Nanobody edits against a LAGLIDADG homing endonuclease protein

The target is a protein from the Parcubacteria group that contains a LAGLIDADG homing endonuclease domain. The site spans helices and loops, mixing hydrophobic side chains with charged ones and exposed backbone.

Target sequence: MSNKSEFYRAVRDETYRTREEIRDRITDEYILGLFEGEGCFGNMRDGRGNQVPAFMLKMHVRDKELIEGIRDYLGVPDRVYEYKHGGRHYALLQIRDIGTLKNKIVPIFHTKLLGHKGTQLEAWLKKYPYLRGLHQK

Starting nanobody: EVQLVESGGGVVQPGGSLRLSCAASGSILSISIGAWYRQAPGKQRELVALITGGGLSNSADSVKGRFTISRVNAKDTVYLQMNSLRPEDTALYYCYMYIRRRGGAGDYWGQGTLVTVSS

Here is the predicted structure of the unmutated complex.
């Protein structure tokens, strides 16, 4: 009760990480592992109804600074935005800019994912072949 | 203010090698992404190779096995080792970095260094 609340708050304060600590601790292995669990190579529709590719990473809003650190590690300028759905509050990194997808996202992840997200990426690149910016065909 | 200082370009015979260097000067916190692009006359600029802060890298299929990107974080420097050079590698090569500074993060570009591969 009161003792448990004080204990939890003390633990939370001890484990708090600044934005800089988070950014400094992110590694290649970290982003690959996190993306296997939380990431998506997906599709959206543009204003004309055409299917277009989207890279997405979504987590609970309490982890917004972690997602911002991931964004910075990926070297992309995209904003991390918040939204509410079904009583939950989320933070989302969503990248639709073709240049960013082709020149940063795909080169970072292609052939590096071990699980189902690797298969998803290969299927994504077959659907959107123009995203293979490091390959002539 | 941050500037990217490129070096290592020049004229080389086919089959030769060159090593490009790009150092960030100024006050920075970290370099997240380093990359090399190239642009041949009349063509669009293309990504040649990319490296993350942790050393994960990838390169264009047209240069794979011949070009290797690397970085030394202690020197804030990114390199491109170019081996087995071909005439079609002739281009202006641009260094790119995504750099985090106290005022925020952003894209930085070098002015380019010319590589000419000719007999």
């Amino acid at each position: 009760m009161s003792n448990k609340s004080e204990f939890y708050r003390a633990v939370r304060d001890e484990t708090y990480r600044t934005r800089e600590e988070i950014r400094d601790r992110i590694t290649d292995e970290y982003i690959l592992g996190l993306f296997e669990g939380e990431g998506c190579f997906g599709n959206m529709r543009d204003g004309r109804g055409n299917q277009v590719p989207a890279f997405m990473l979504k987590m609970h809003v309490r982890d917004k600074e972690l997602i911002e650190g991931i964004r910075d590690y990926l070297g992309v300028p995209d904003r991390v935005y918040e939204y509410k759905h079904g009583g939950r509050h989320y933070a989302l990194l969503q990248i639709r800019d073709i240049g960013t997808l082709k020149n940063k996202i795909v080169p970072i992840f292609h052939t590096k994912l071990l699980g189902h997200k690797g298969t998803q990426l290969e299927a994504w690149l077959k659907k959107y072949p123009y995203l293979r910016g490091l390959h002539q065909k | 203010e941050v500037q990217l200082v490129e070096s290592g370009g020049g004229v080389v015979q086919p089959g030769g090698s060159l090593r490009l260097s790009c150092a960030a000067s100024g006050s920075i916190l970290s370099i997240s992404i380093g990359a090399w692009y190239r642009q041949a006359p009349g063509k669009q600029r293309e990504l040649v190779a990319l490296i993350t802060g942790g050393g994960l890298s990838n390169s264009a299929d047209s240069v794979k096995g011949r070009f290797t990107i690397s970085r030394v974080n202690a020197k804030d420097t990114v390199y491109l080792q170019m081996n087995s050079l071909r005439p079609e590698d002739t281009a202006l090569y641009y260094c790119y970095m995504y750099i985090r500074r106290r005022g925020g993060a952003g894209d930085y570009w070098g002015q380019g260094t010319l590589v000419t591969v000719s007999s």

Every structure and outcome here is a computed prediction rather than a measurement. Numbering is sequential along each chain, without an antibody scheme.

At the start, the nanobody's CDR2 lies across target Asp28, Leu32, Pro107 and Ile108. CDR1 meets target Asp72, Leu74 and Gly75, CDR3 reaches target Lys104 and Asp24, and the framework rests against target Leu134. Each round edits the running best, initially this nanobody.

1. S32D changes a CDR1 serine that hydrogen-bonds to the backbone of target Asp72, and G53A a CDR2 glycine that grazes target Tyr73. Predicted affinity decreases sharply, and no reliable pose emerges. A carboxylate beside Asp72 could be repelled, though the alanine may also contribute.

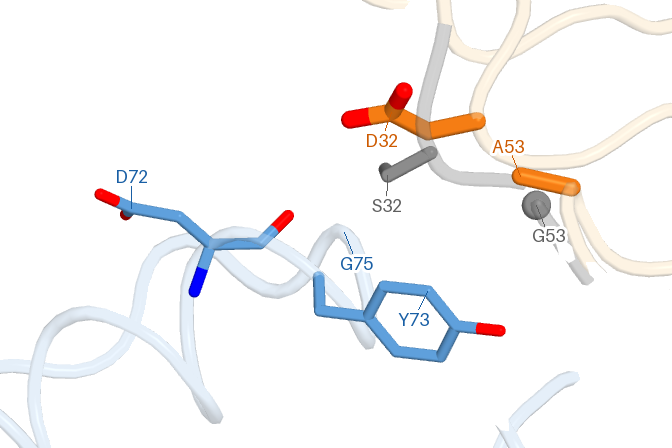
S32D and G53A near target Asp72, Tyr73 and Gly75, with old side chains gray, new ones orange and target residues blue. In every panel, a dashed line is a polar contact in that particular model; the description keeps to bonds found in a majority of the models.

2. T52R and S59L both fall in CDR2, where Thr52 hydrogen-bonds to target Asp28 and rests on target Ile108, while Ser59 brushes target Leu134. The modelled interface deteriorates badly, leaving the binder's placement uncertain. Arginine complements aspartate in charge, but may be too long for the space threonine fills.

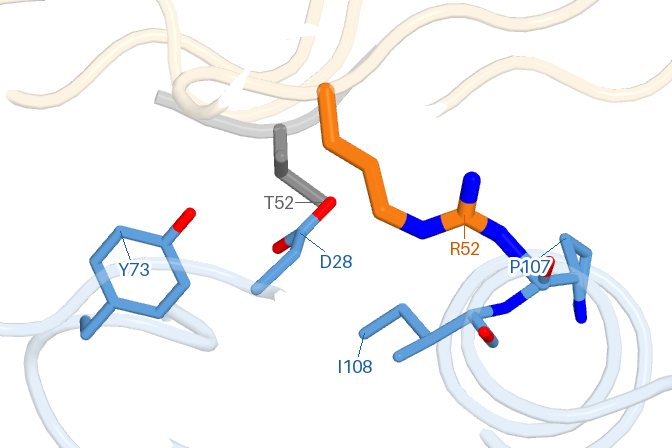
T52R beside target Asp28, Tyr73, Pro107 and Ile108.

3. L56E replaces a CDR2 leucine nestled among target Asp28, Leu32, Ile108 and Lys112, its backbone hydrogen-bonded to Asp28. S57W replaces its neighbour, whose backbone bonds to Lys112. There is a large decrease in predicted affinity, with no dependable pose. Glutamate would bring charge into a partly greasy patch beside another acid, and tryptophan's bulk may add to the cost.

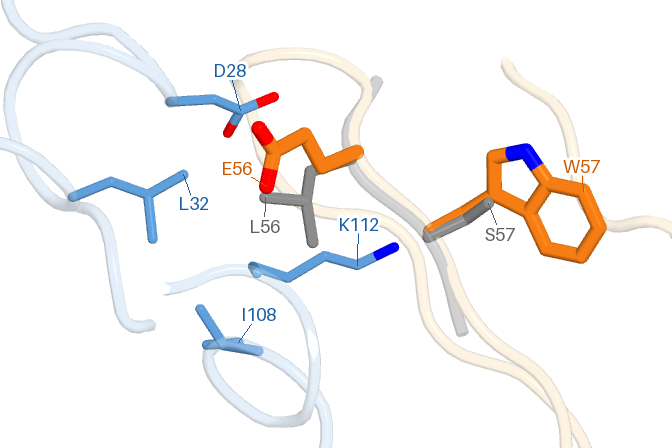
L56E and S57W overlaid on the earlier pose, with target Asp28, Leu32, Ile108 and Lys112.

4. G54R and S57T alter CDR2 residues whose backbones hydrogen-bond to target Tyr73 and Lys112, respectively. The modelled interface deteriorates severely, and the complex is poorly defined. The loop may need glycine's small size or unusual backbone angles, although threonine's branching could also disturb it.

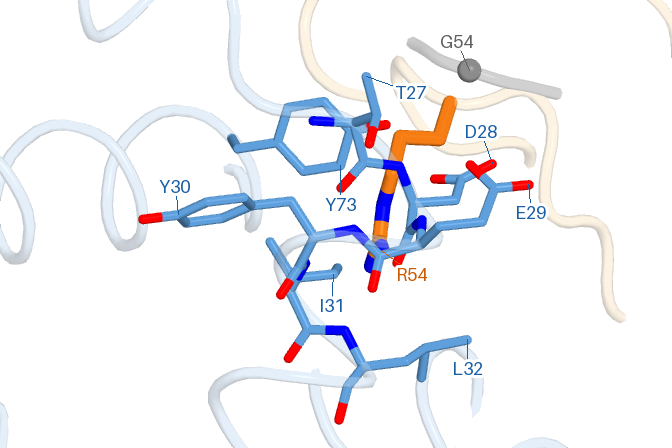
G54R overlaid on the earlier pose, near target Asp28, Glu29 and Tyr73.

5. L29R changes a CDR1 leucine with no lasting target contact. N58R changes a CDR2 asparagine that hydrogen-bonds to the backbone of target Pro107 and lies against that proline and target Leu134. Predicted affinity decreases steeply, and no trustworthy pose remains. Arginine probably cannot reproduce asparagine's short reach to the backbone, but its effect is not isolated.

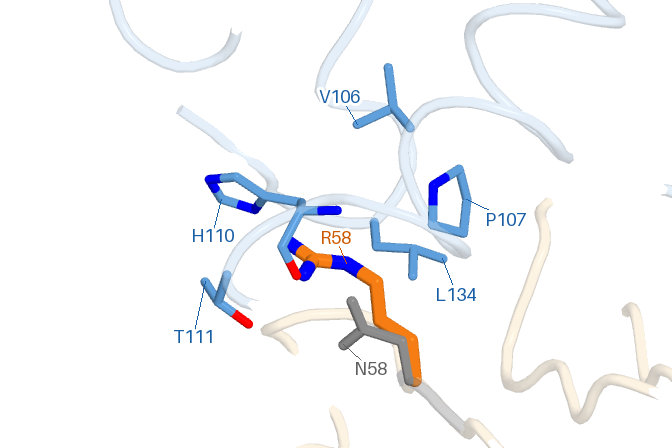
N58R overlaid on the earlier pose, near target Pro107, His110 and Leu134.

6. T52I removes the hydroxyl facing target Asp28, while Y98R replaces a CDR3 ring lying over target Gly75 and Val76. The modelled interface deteriorates greatly, without a settled pose. Losing either the hydrogen bond or the flat aromatic contact could account for this.

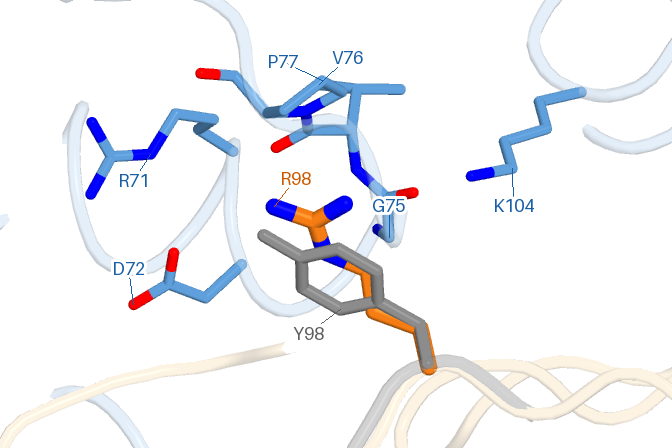
Y98R overlaid on the earlier pose, near target Gly75, Val76 and Lys104.

7. I33G removes a CDR1 side chain touching target Leu74 and Gly75, and N58I replaces the amide bonded to the backbone of target Pro107. Predicted affinity decreases markedly, and the binder cannot be placed reliably. Glycine gives up packing and may loosen CDR1, while isoleucine's side chain cannot hydrogen-bond.

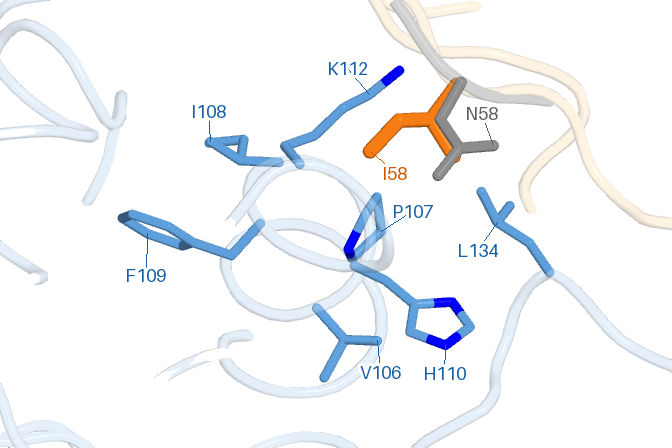
N58I overlaid on the earlier pose, near target Pro107, His110 and Leu134.

8. L56D changes the leucine against target Leu32 and Ile108, and S59R the serine skimming target Leu134. A severe deterioration of the modelled interface follows, with no clear pose. As in round 3, an acid probably suits this hydrophobic spot beside target Asp28 poorly, though the arginine may matter too.

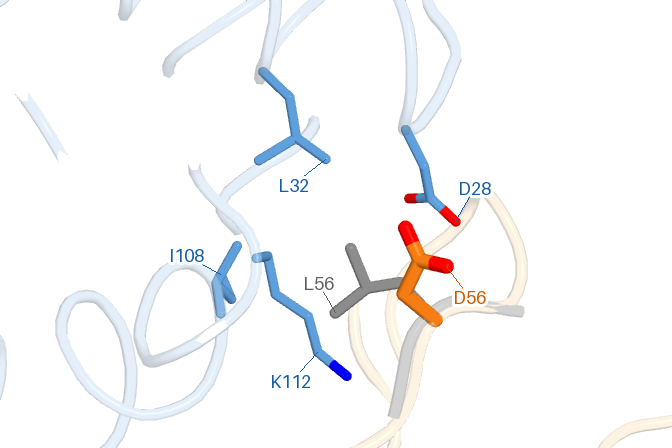
L56D overlaid on the earlier pose, among target Asp28, Leu32, Ile108 and Lys112.

9. G53R adds a side chain where glycine grazes target Tyr73, and Y98W enlarges the ring over target Gly75 and Val76. Predicted affinity increases, and both edits enter the running best. Arg53 lies along Tyr73 and hydrogen-bonds to the backbone of target Arg23 and Ile26, while Trp98 extends the ring's contact to target Pro77. Binder Asp61 loses its contacts with target Leu134 and His135. Arginine's reach to backbone carbonyls plausibly outweighs that loss, but the credit cannot be divided between the edits.

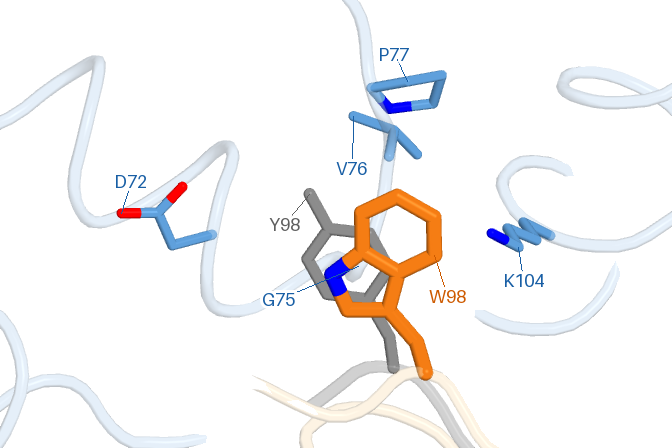
Y98W beside target Gly75, Val76, Pro77 and Lys104.

10. S59T adds a methyl to the serine brushing target Leu134, and W98Y restores tyrosine where tryptophan covers target Gly75, Val76 and Pro77. The modelled interface improves, so the running best now carries G53R and S59T. Thr59 only skims target Leu134 and His135, and Tyr98 gives up Pro77. Binder Ser32 gains hydrogen bonds to the backbone of target Tyr73 and Gly75, binder Ile33 trades target Leu74 for Lys104, and binder Asn58 loses its packing against target Pro107. The smaller ring may let CDR1 settle closer, though threonine could contribute as well.

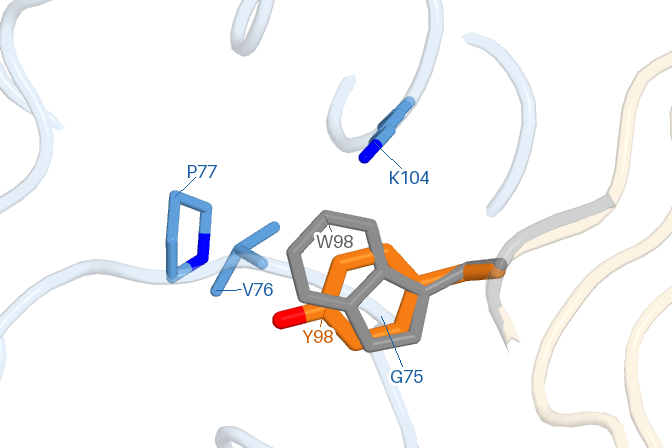
W98Y beside target Gly75, Val76, Pro77 and Lys104.

11. G54L enlarges the glycine whose backbone bonds to target Tyr73, and L56T shortens the leucine against target Leu32 and Ile108. Predicted affinity decreases sharply, with the pose unresolved. Crowding at binder position 54 and lost hydrophobic contact at 56 would both fit the earlier rounds.

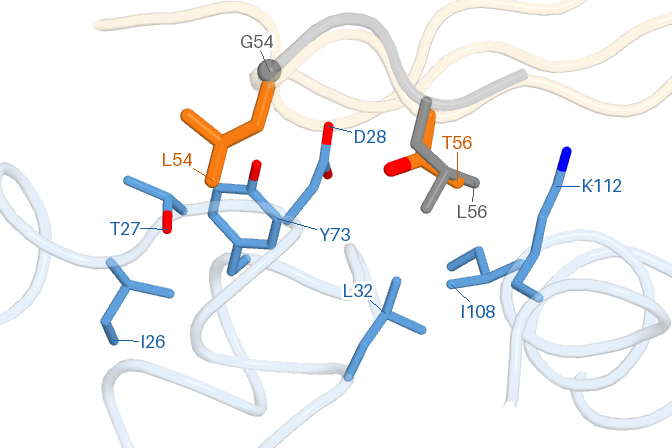
G54L and L56T overlaid on the earlier pose, near target Asp28, Leu32, Tyr73 and Ile108.

12. I33R replaces the isoleucine against target Lys104, and R53G removes the arginine reaching target Arg23, Ile26 and Tyr73. The modelled interface deteriorates greatly. The pose shifts: Arg33 forms a salt bridge with target Asp28 and touches target Ile108, while CDR2 picks up hydrogen bonds to target Glu29, which Gly53 merely grazes. Binder Ser32 loses its bonds to the target backbone. The new contacts apparently cannot repay those given up.

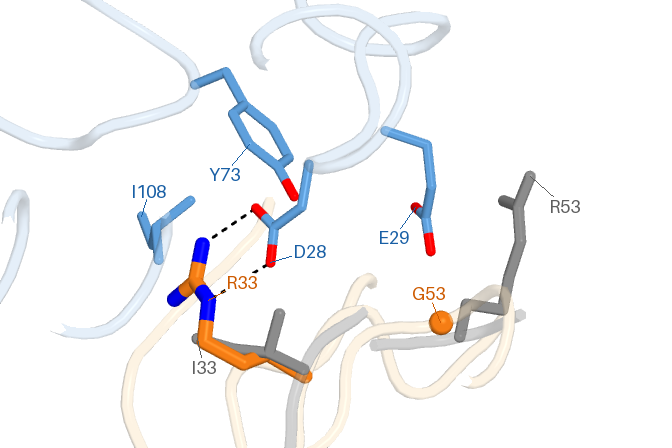
I33R and R53G, with the old binder overlaid on the new pose, near target Asp28, Glu29, Tyr73 and Ile108.

13. T52V changes the threonine that bonds to target Asp28 and touches target Tyr73 and Ile108. G55S changes a glycine whose backbone also bonds to Asp28. Predicted affinity decreases steeply, and no convincing pose is found. Valine keeps threonine's shape without its hydroxyl, and serine may strain the turn, so either could upset the bonding around Asp28.

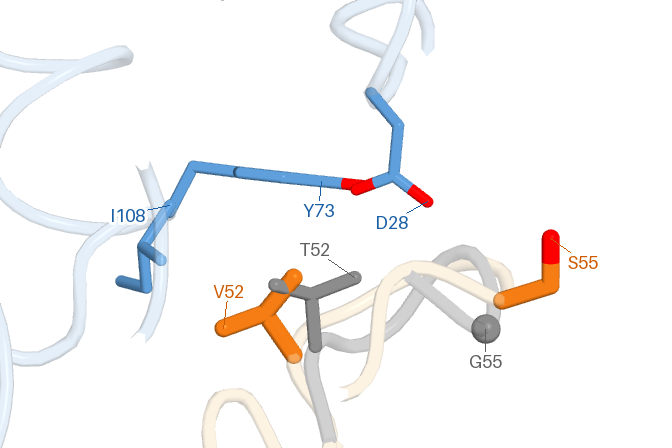
T52V and G55S overlaid on the earlier pose, near target Asp28, Tyr73 and Ile108.

14. S57Q changes the serine whose backbone bonds to target Lys112. R100D reverses a CDR3 charge that, in the running best, pairs with target Glu20 while sitting near target Arg23. The decrease in predicted affinity is large. Gln57 keeps the backbone bond, but Asp100 finds no steady partner, and binder Ile33 leaves target Lys104. The lost salt bridge is the likelier cause, despite any relief of repulsion from Arg23.

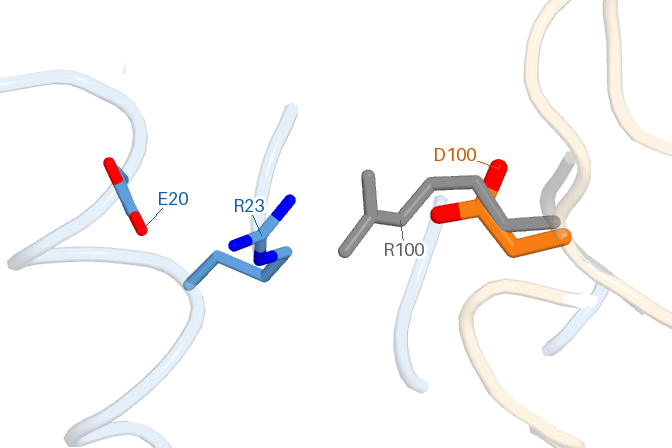
R100D near target Glu20 and Arg23.

15. T52H replaces the threonine bonded to target Asp28, and Y98D the ring over target Gly75 and Val76. The modelled interface deteriorates severely. His52 keeps the hydrogen bond and Asp98 forms a salt bridge with target Lys104, yet binder Ser32 loses its bonds to the target backbone. Histidine's bulk or the missing aromatic contact may unseat CDR1.

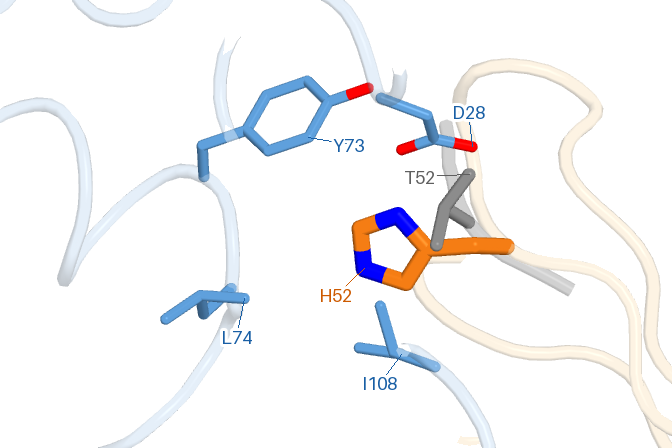
T52H beside target Asp28, Tyr73, Leu74 and Ile108.

The best design overall comes from round 10. It differs from the start by G53R and S59T, with a large increase in predicted affinity. Its interface is confidently modelled and includes the binder Asp61 contacts that lapse in round 9.

Final nanobody: EVQLVESGGGVVQPGGSLRLSCAASGSILSISIGAWYRQAPGKQRELVALITRGGLSNTADSVKGRFTISRVNAKDTVYLQMNSLRPEDTALYYCYMYIRRRGGAGDYWGQGTLVTVSS

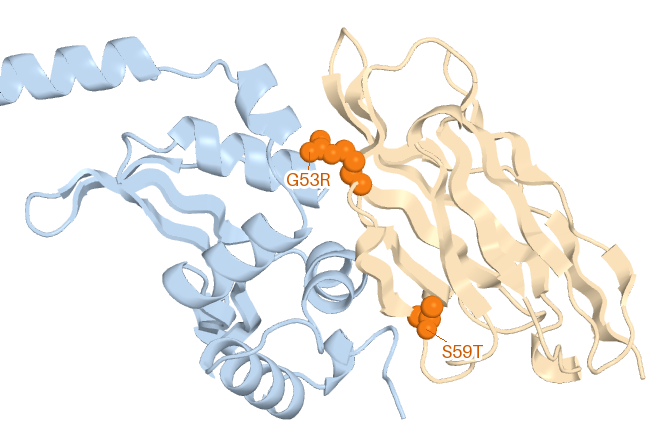
The final complex, with the target pale blue, the binder pale orange, and the G53R and S59T side chains as orange spheres.

The predictions favor a binder whose CDR2 surrounds target Asp28 with hydrogen bonds, from the small Thr52 side chain and the backbone of Gly55 and Leu56. In that loop they also favor glycine at 54, hydrophobic leucine at 56, and side chains that bond to the target backbone: a long arginine at 53 and a short amide at 58. Threonine suits the edge at 59. Elsewhere on the binder, they favor a hydroxyl at 32, hydrophobic packing at 33, an aromatic ring at 98 and a positive charge at 100. The framework contacts, and those of binder Tyr96 and Asp107 with target Lys104, are present but untested.

Because the edits come in pairs, these preferences are inferences. The predictions argue against acids at binder position 56, bulk at 52 or 54, and new salt bridges that come at the expense of hydrogen bonds to the target's backbone.